# A Minibinder for an Acetobacter Oxidoreductase, One Substitution at a Time

The target is an SDR family oxidoreductase from Acetobacter, or perhaps one domain of it. Enzymes of this family typically bind a nicotinamide cofactor. The binder is a minibinder of 81 residues.

Target sequence: MRLALLDQDGDALGALASALPVDVLTVVGDVTDNTVLLRLRDETLTRFGDVGLLVNNVGVLSKAGPWASPDEWDRTLNVNFRAVLSTQHLFAPYMIAANRPSAVVNLGSKEGITTPPGHAAYSVAKAAVKVLTEQLAHQLLVSTGGTVSAHLLVPGLYMDPHEFPRQGRAS

Starting design: DDDDDDDAAADNSPVVKIMKKLFKEGIDDDDVEITAEKDDDGRYRITVRDADGEVEMSVDFKDDPDSAAVINLDAKKLKLN

Computed backbone of the complex, before any changes:
Amino acid sequence: MRLALLDQDGDALGALASALPVDVLTVVGDVTDNTVLLRLRDETLTRFGDVGLLVNNVGVLSKAGPWASPDEWDRTLNVNFRAVLSTQHLFAPYMIAANRPSAVVNLGSKEGITTPPGHAAYSVAKAAVKVLTEQLAHQLLVSTGGTVSAHLLVPGLYMDPHEFPRQGRAS
Amino acid sequence: DDDDDDDAAADNSPVVKIMKKLFKEGIDDDDVEITAEKDDDGRYRITVRDADGEVEMSVDFKDDPDSAAVINLDAKKLKLN
């Protein structure tokens, strides 16, 4: 499997790509920039033809409270949620049409579930990623019979059941 | 082949190495076990287990030379070397 990697840090991305023993497409840019995301999609499809795995990993911790400035809220939501939504929008139709064994993985956060005080905008964004991923998974099941799947990775989910419910477990 | 070298072959995959690092370092997580294996159909399976060994997530994909993994990341934090 080849790699298409997106990061803002061109030097770090270049060093990573040079260390990998496979064909790597690099795109340097901001995940909140739709022009960057379009380039990532179009270059990936042109160079590699197919997408077997989509990983939305970028996130930024934020201490923006419930009445923090609109700019702080927008920044938090755009990086942690909107970027995931925009990336899914651009890639999912091609993955569905190909209907090959493939997956979307969205990295969530325990904070999107437990909502600790002091991280309001971040918790909202990560809760939205959770809901978005669940909605995508349901639609992929309907559209592809599970050939294309979606997953939310949240490290807090496997911890103490008293913090949040586990899938299909009583306690 | 079938079984003996499946985990070793999966661990050598650059995609699997990146996924393991992203799941470990990009997540505030202290007792998650992440394993990769190749199934009977030639698909890779990445499995995330909690401290009790319970499967929290299992992601299946085909590590095909004719397809790509598309990943947005923070390359400075990944530290594969």
């Amino acid at each position: 499997m080849r790699l298409a990697l997106l990061d803002q840090d061109g030097d770090a991305l270049g060093a990573l790509a040079s260390a990998l023993p496979v064909d790597v497409l690099t795109v340097v840019g901001d995940v909140t920039d739709n022009t960057v995301l379009l380039r990532l999609r179009d270059e990936t499809l042109t160079r590699f033809g197919d997408v077997g795995l989509l990983v939305n990993n970028v996130g930024v911790l934020s201490k923006a409270g419930p009445w923090a400035s609109p700019d702080e809220w927008d920044r938090t939501l755009n990086v942690n949620f909107r970027a995931v939504l925009s990336t899914q929008h651009l890639f999912a139709p091609y993955m569905i049409a190909a209907n090959r064994p493939s997956a979307v993985v969205n990295l969530g956060s325990k904070e999107g579930i437990t909502t600790p005080p002091g991280h309001a905008a971040y918790s909202v964004a990560k809760a939205a990623v959770k809901v978005l991923t669940e909605q995508l998974a349901h639609q992929l099941l309907v559209s592809t019979g599970g050939t294309v799947s979606a997953h939310l990775l949240v490290p807090g989910l496997y911890m103490d059941p008293h913090e949040f419910p586990r899938q299909g477990r009583a306690s | 082949d079938d079984d003996d070298d499946d985990d070793a072959a999966a661990d050598n995959s650059p995609v699997v190495k990146i996924m393991k690092k992203l799941f470990k370092e990009g997540i505030d997580d202290d007792d998650v076990e992440i394993t990769a294996e190749k199934d009977d159909d030639g698909r890779y399976r990445i499995t995330v287990r909690d401290a009790d060994g319970e499967v929290e997530m299992s992601v299946d994909f085909k590590d095909d030379p004719d397809s790509a993994a598309v990943i947005n990341l923070d390359a400075k934090k990944l530290k594969l070397n």

The structures here are computed, and each design is called better or worse from how its interface was scored in them; nothing was measured.

## The site and the starting design

The site is largely hydrophobic, built from target strands around Leu3 to Leu6, Leu53 to Val55, Val105 and Leu153. Polar and charged residues, including Asp7, Asp50 and Arg100, sit around it. The binder's strand 4 (around Ala68 to Asn72) forms backbone hydrogen bonds with two stretches of the target, one at Arg2 to Leu6 and one at Asp50 to Val55. Its helix 2 (Pro14 to Ile27) lays hydrophobic side chains over the same region, strand 3 adds more, and a tail reaches Leu16.

## Outer loops, helix 1 and strand 4

The first design put tryptophan in place of Asp29, leucine in place of Ala51 and tryptophan in place of Asp66. It was predicted to bind far worse than the starting design. All three sit in binder loops; Asp29 and Ala51 had no lasting target contact, and Asp66 only grazed Phe48 and Asp50. The new complex could not be placed with confidence, so its contacts explain nothing. Bulky hydrophobic groups with little to cover them may have been a poor fit.

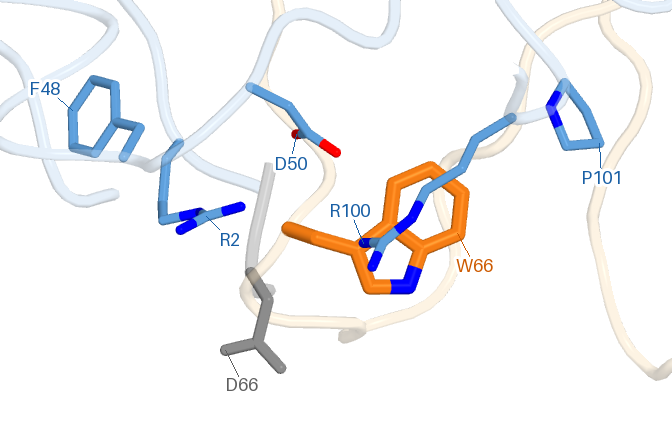
Tryptophan in place of binder Asp66, near target Arg2, Phe48, Asp50, Arg100 and Pro101, with the old side chain gray, the new one orange and the target's residues blue. Only one of the repeated predictions is pictured each time, with dashes for its possible hydrogen bonds; some don't hold up in repeat predictions, and the text doesn't count them.

Next came asparagine in place of Asp11, in helix 1. By the model, it was about as likely to bind as the starting design, which stayed the best design so far. Neither side chain met the target, so removing this charge probably mattered little.

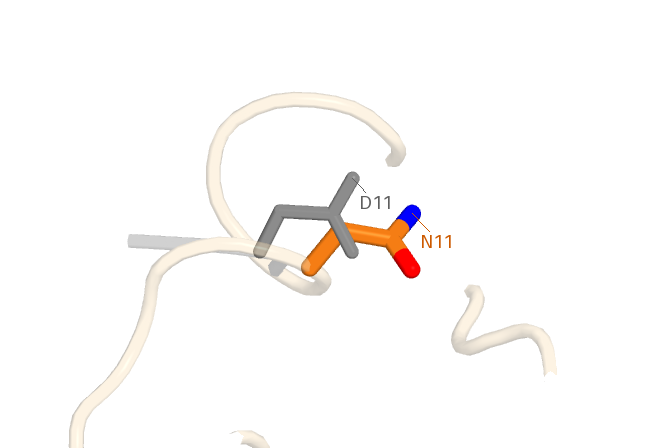
Asparagine in place of binder Asp11, with no target residue close enough to be drawn.

Another design placed phenylalanine in place of Ile71, in strand 4. Predicted binding was again about the same, and the substitution was not kept. Ile71 touched target Leu5 and Val55; phenylalanine touched both and added Leu3, while the backbone bonds with Ala4 and Leu6 held. Both side chains are hydrophobic, which may be why this greasy patch accepted either.

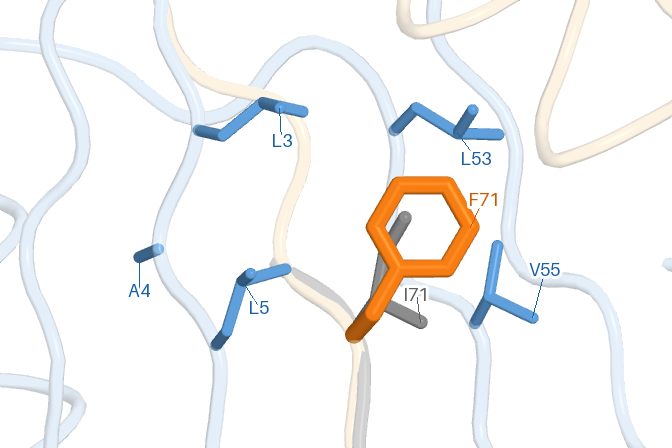
Phenylalanine in place of binder Ile71, near target Leu3, Ala4, Leu5, Leu53 and Val55.

## Strand 3 and the end of helix 2

Four substitutions came together here: asparagine for Asp11, leucine for Glu56, leucine for Lys62 and asparagine for Asp66. This design was predicted to bind better and became the best design so far, carrying all four forward. In strand 3, Leu56 lost Glu56's contact with target Tyr158, while Leu62 settled against Pro101 and gained a backbone bond with it. Asn66 gained a backbone bond with Asp50. A hydrophobic side chain beside Pro101 may have helped, though the four effects can't be separated.

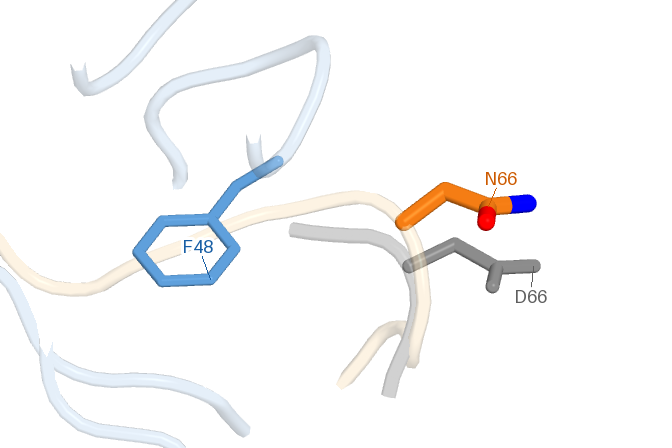
Asparagine in place of binder Asp66, near target Phe48.

Valine then took the place of Gly26, near the end of helix 2. The model rated this design more likely to bind, and Val26 was carried forward. Glycine has no side chain and had only brushed Pro155; valine reached Leu107, Leu153 and Pro155. As the only substitution, it earns the credit, probably by giving hydrophobic target residues a hydrophobic partner.

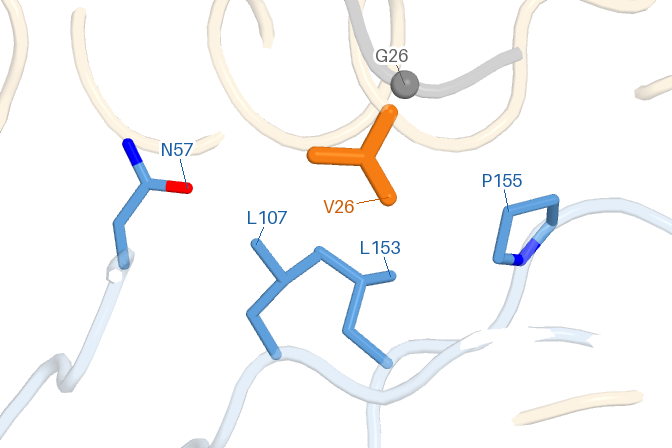
Valine in place of binder Gly26, near target Asn57, Leu107, Leu153 and Pro155.

The following design returned glycine in place of Val26, lysine in place of Leu62 and aspartate in place of Asn66. It was far less likely to bind, by the model, and the best design so far stood. Gly26 lost all three of valine's contacts, whereas positions 62 and 66 kept theirs. Losing valine's hydrophobic surface was probably part of the cost, but the other two changes may have contributed.

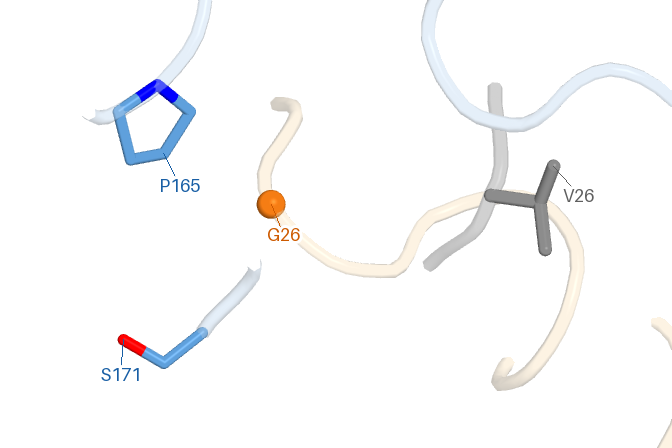
Glycine in place of binder Val26, with the old binder laid onto the new pose, near target Pro165 and Ser171.

## Helix 2, strand 4 and the tail

Methionine in place of Ile27, arginine in place of Leu62 and leucine in place of Ile71 made up the next design. It was predicted to bind worse, so none was kept. Met27 held Leu153 and added Val154 and Pro155, and Leu71 kept every contact of Ile71. Arg62 still touched Pro101 but brought its positive charge close to the target's own Arg100. That repulsion is a plausible cost, not a proven one.

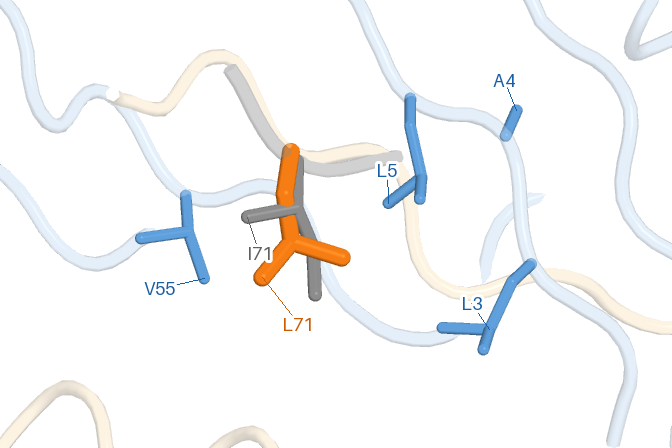
Leucine in place of binder Ile71, near target Leu3, Ala4, Leu5 and Val55.

Arginine in place of Ala69, leucine in place of Ile71 and glycine in place of Ala75 were tried together. Predicted binding fell far below that of the best design so far, which was left unchanged. In strand 4, Arg69 kept Ala69's backbone bonds with Arg2 and Ala4 but traded contact with Met1 for Leu3. Leu71 again matched isoleucine. In the tail, Gly75 kept its backbone bond to Asp7 but lost Ala12 and Leu16. A large charged group among hydrophobic neighbors may have hurt, though no single change can be blamed.

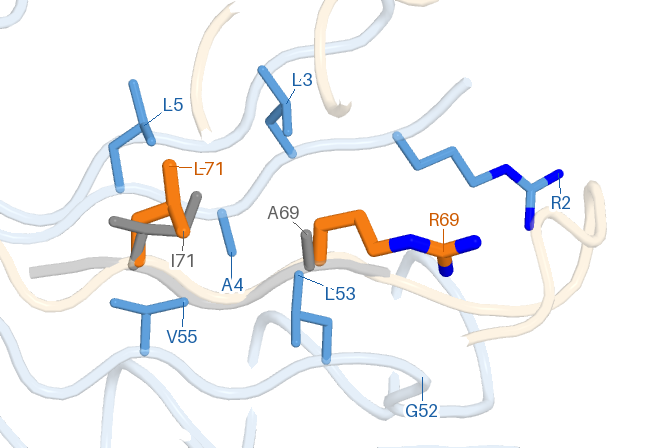
Arginine in place of binder Ala69 and leucine in place of Ile71, near target Arg2, Leu3, Ala4, Leu5, Gly52, Leu53 and Val55.

The next design carried aspartate for Phe23, glutamate for Pro65, histidine for Ala75 and tyrosine for Leu80. The model expected it to bind far worse, and all four were dropped. In helix 2, Phe23 had touched Val105 and Leu153; Asp23 lost both. Glu65, in the loop before strand 4, gained a backbone bond to Arg2. In the tail, His75 swapped Ala12 and Leu16 for Asp7, and Tyr80 lost Leu16 and Leu20. A negative charge facing the hydrophobic patch at position 23 is one likely contributor.

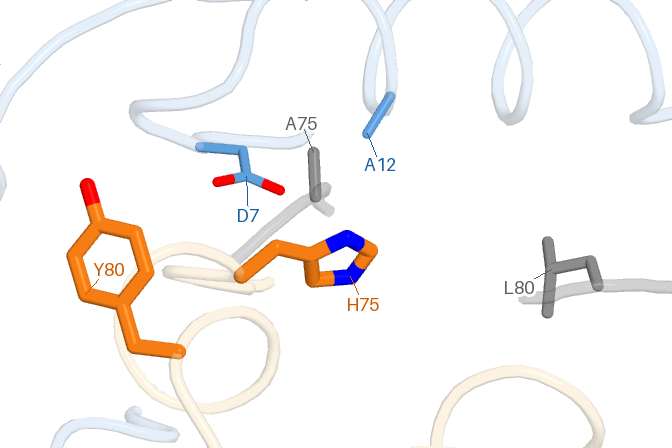
Histidine in place of binder Ala75 and tyrosine in place of Leu80, with the old binder laid onto the new pose, near target Asp7 and Ala12.

Then came lysine for Leu22, asparagine for Arg43, valine for Ile71 and aspartate for Ala75. This design too was predicted to bind far worse, leaving the best design so far in place. Lys22 touched Asn57, Asn43 still met Pro101, and Val71 kept isoleucine's contacts. Asp75, however, lost the backbone bond to Asp7 and the contacts with Ala12 and Leu16, and nearby Lys76 lost its salt bridge with Asp9. Placing a negative charge where Asp7 had been a neighbor may have pushed the tail away.

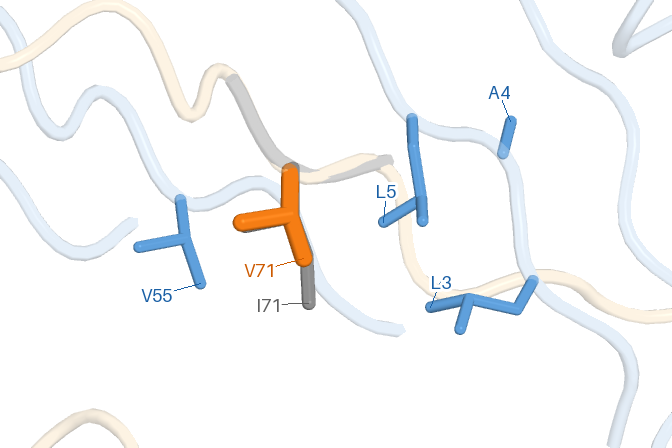
Valine in place of binder Ile71, near target Leu3, Ala4, Leu5 and Val55.

## The loop after helix 2, and the helix face

Proline in place of Asp30 was tested alone, in the loop after helix 2. The model saw no real change in binding, and Asp30 stayed. Neither residue touched the target, which probably explains the tie.

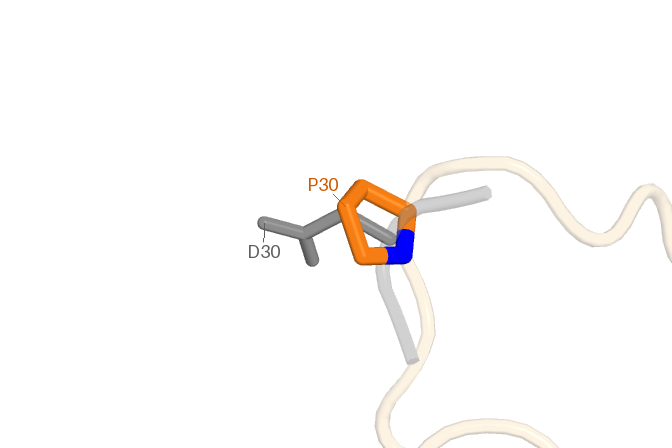
Proline in place of binder Asp30, with no target residue close enough to be drawn.

Phenylalanine for Leu22, phenylalanine for Met57, leucine for Phe61 and lysine for Asn66 formed another design. It was far less likely to bind, by the model, and was set aside. Phe22 turned to Leu3, Leu16 and Leu20, and Phe57 exchanged Leu153 for Leu53 and Val105. Leu61 kept Met1 but lost Leu53 and Ser102, while Lys66 lost the backbone bond with Asp50. Since most of these side chains stayed hydrophobic, a mismatch in size may be part of the answer.

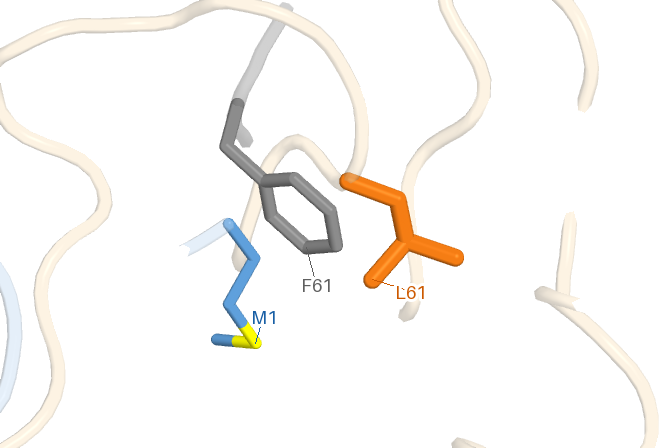
Leucine in place of binder Phe61, with the old binder laid onto the new pose, near target Met1.

Three neighbors in helix 2 changed next: leucine for Met19, isoleucine for Leu22 and methionine for Phe23. This design was predicted to bind better, so all three joined the best design so far. Leu19 kept Leu53 but lost Val55, Ile22 made steadier contact with Asn57, and Met23 kept Leu153 but lost Val105. These contacts don't account for the gain; they show only that the helix face stayed hydrophobic.

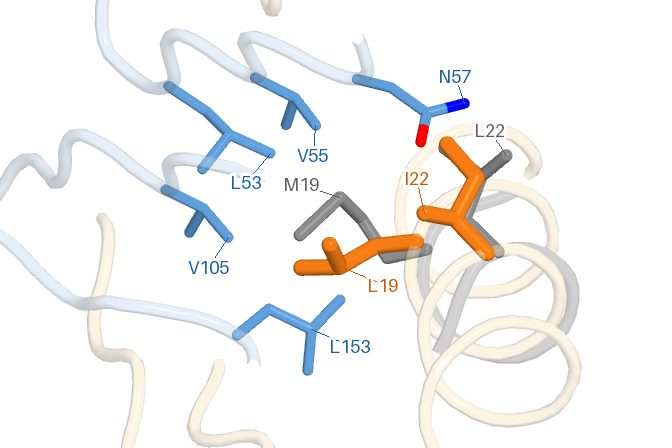
Leucine in place of binder Met19 and isoleucine in place of Leu22, near target Leu53, Val55, Asn57, Val105 and Leu153.

## The Arg100 corner and strand 3

Arginine in place of Leu62, leucine in place of Asp64 and alanine in place of Pro65 met the target near Arg100. Predicted binding was far worse, and none was adopted. Asp64 had formed a salt bridge with Arg100; Leu64 still touched that residue but could not pair with its charge. Arg62 kept its contacts with Pro101, and Ala65 kept its backbone bond to Arg2. The missing salt bridge is a reasonable suspect, alongside the added positive charge.

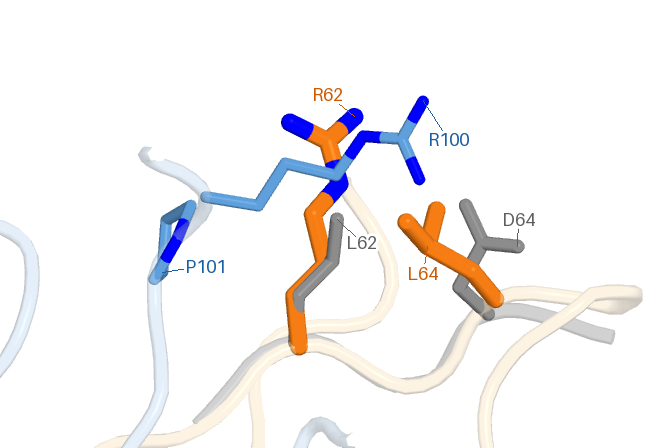
Arginine in place of binder Leu62 and leucine in place of Asp64, near target Arg100 and Pro101.

Aspartate in place of Asn66 was then tried alone. By the model, it bound about as well, and Asn66 stayed. Both residues made the same backbone bond with Asp50, which likely explains why the side chain made little difference.

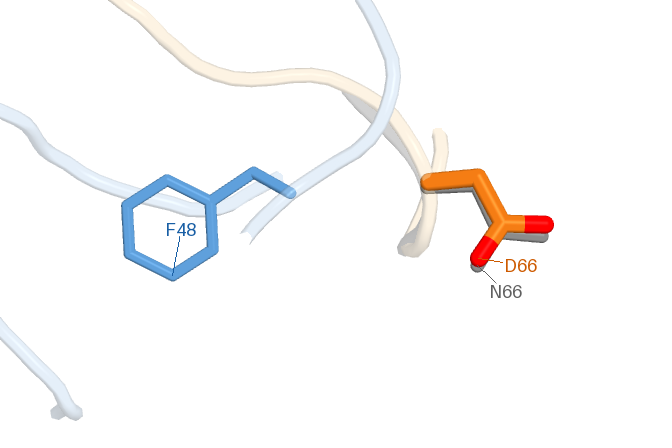
Aspartate in place of binder Asn66, near target Phe48.

One more design combined methionine for Arg43, glutamine for Glu54, histidine for Phe61 and phenylalanine for Leu62. It was predicted to bind far worse than the best design so far. Met43 still met Pro101, and position 54 touched nothing before or after. His61 kept Met1 but lost Leu53 and Ser102, while Phe62 kept Pro101 and added Gly52 and Arg100. Swapping a large hydrophobic ring for a smaller, more polar one at 61 may have weakened that spot, but the changes were not separated.

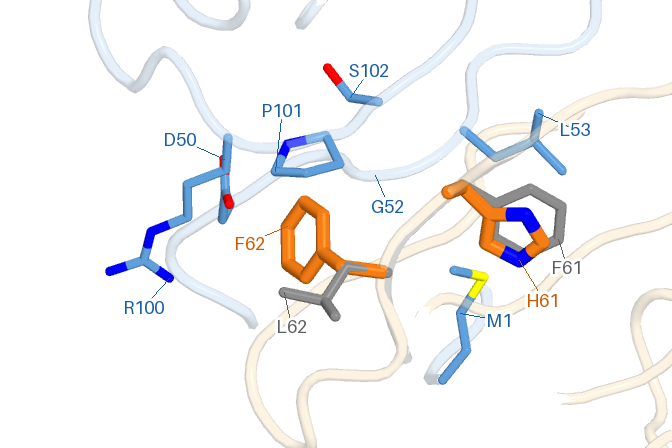
Histidine in place of binder Phe61 and phenylalanine in place of Leu62, near target Met1, Asp50, Gly52, Leu53, Arg100, Pro101 and Ser102.

## The assembled interface

The overall best was therefore the design with the three helix 2 substitutions, built on Val26 and the four changes before it. It was predicted to bind far better than the starting design.

Final design: DDDDDDDAAANNSPVVKILKKIMKEVIDDDDVEITAEKDDDGRYRITVRDADGEVLMSVDFLDDPNSAAVINLDAKKLKLN

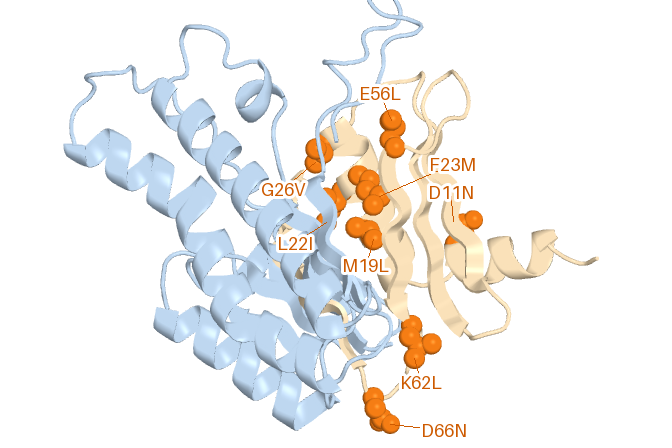
The whole final complex, with the target pale blue, the binder pale orange and the side chains that differ from the start as orange spheres.

## What this target wants from a binder

The predictions favor a strand that pairs with the target's backbone at both Arg2 to Leu6 and Asp50 to Val55. Within it, position 71 suits a hydrophobic residue: phenylalanine alone matched isoleucine, while leucine and valine appeared only in mixed designs that fared worse. Small Ala69 looks sensible beside Leu53.

On helix 2, positions 19, 22, 23 and 26 favor hydrophobic side chains of moderate size. Val26 has the clearest support, since it was tested alone. Charge at 22 or 23, and phenylalanine at 22, appeared only in designs predicted to be far worse.

In strand 3, the predictions favor phenylalanine at 61, near Met1 and Leu53, and leucine at 62, against Pro101. Asp64 suits Arg100 as an opposite charge, so added positive charge nearby is best avoided. In the tail, small Ala75 fits by Ala12 and Leu16; glycine, histidine and aspartate there all came in losing combinations, so the case is suggestive only.

Positions 11 and 30 touch nothing and tolerated their single changes, and position 66 accepts asparagine or aspartate equally. Effort is better spent where side chains meet the target.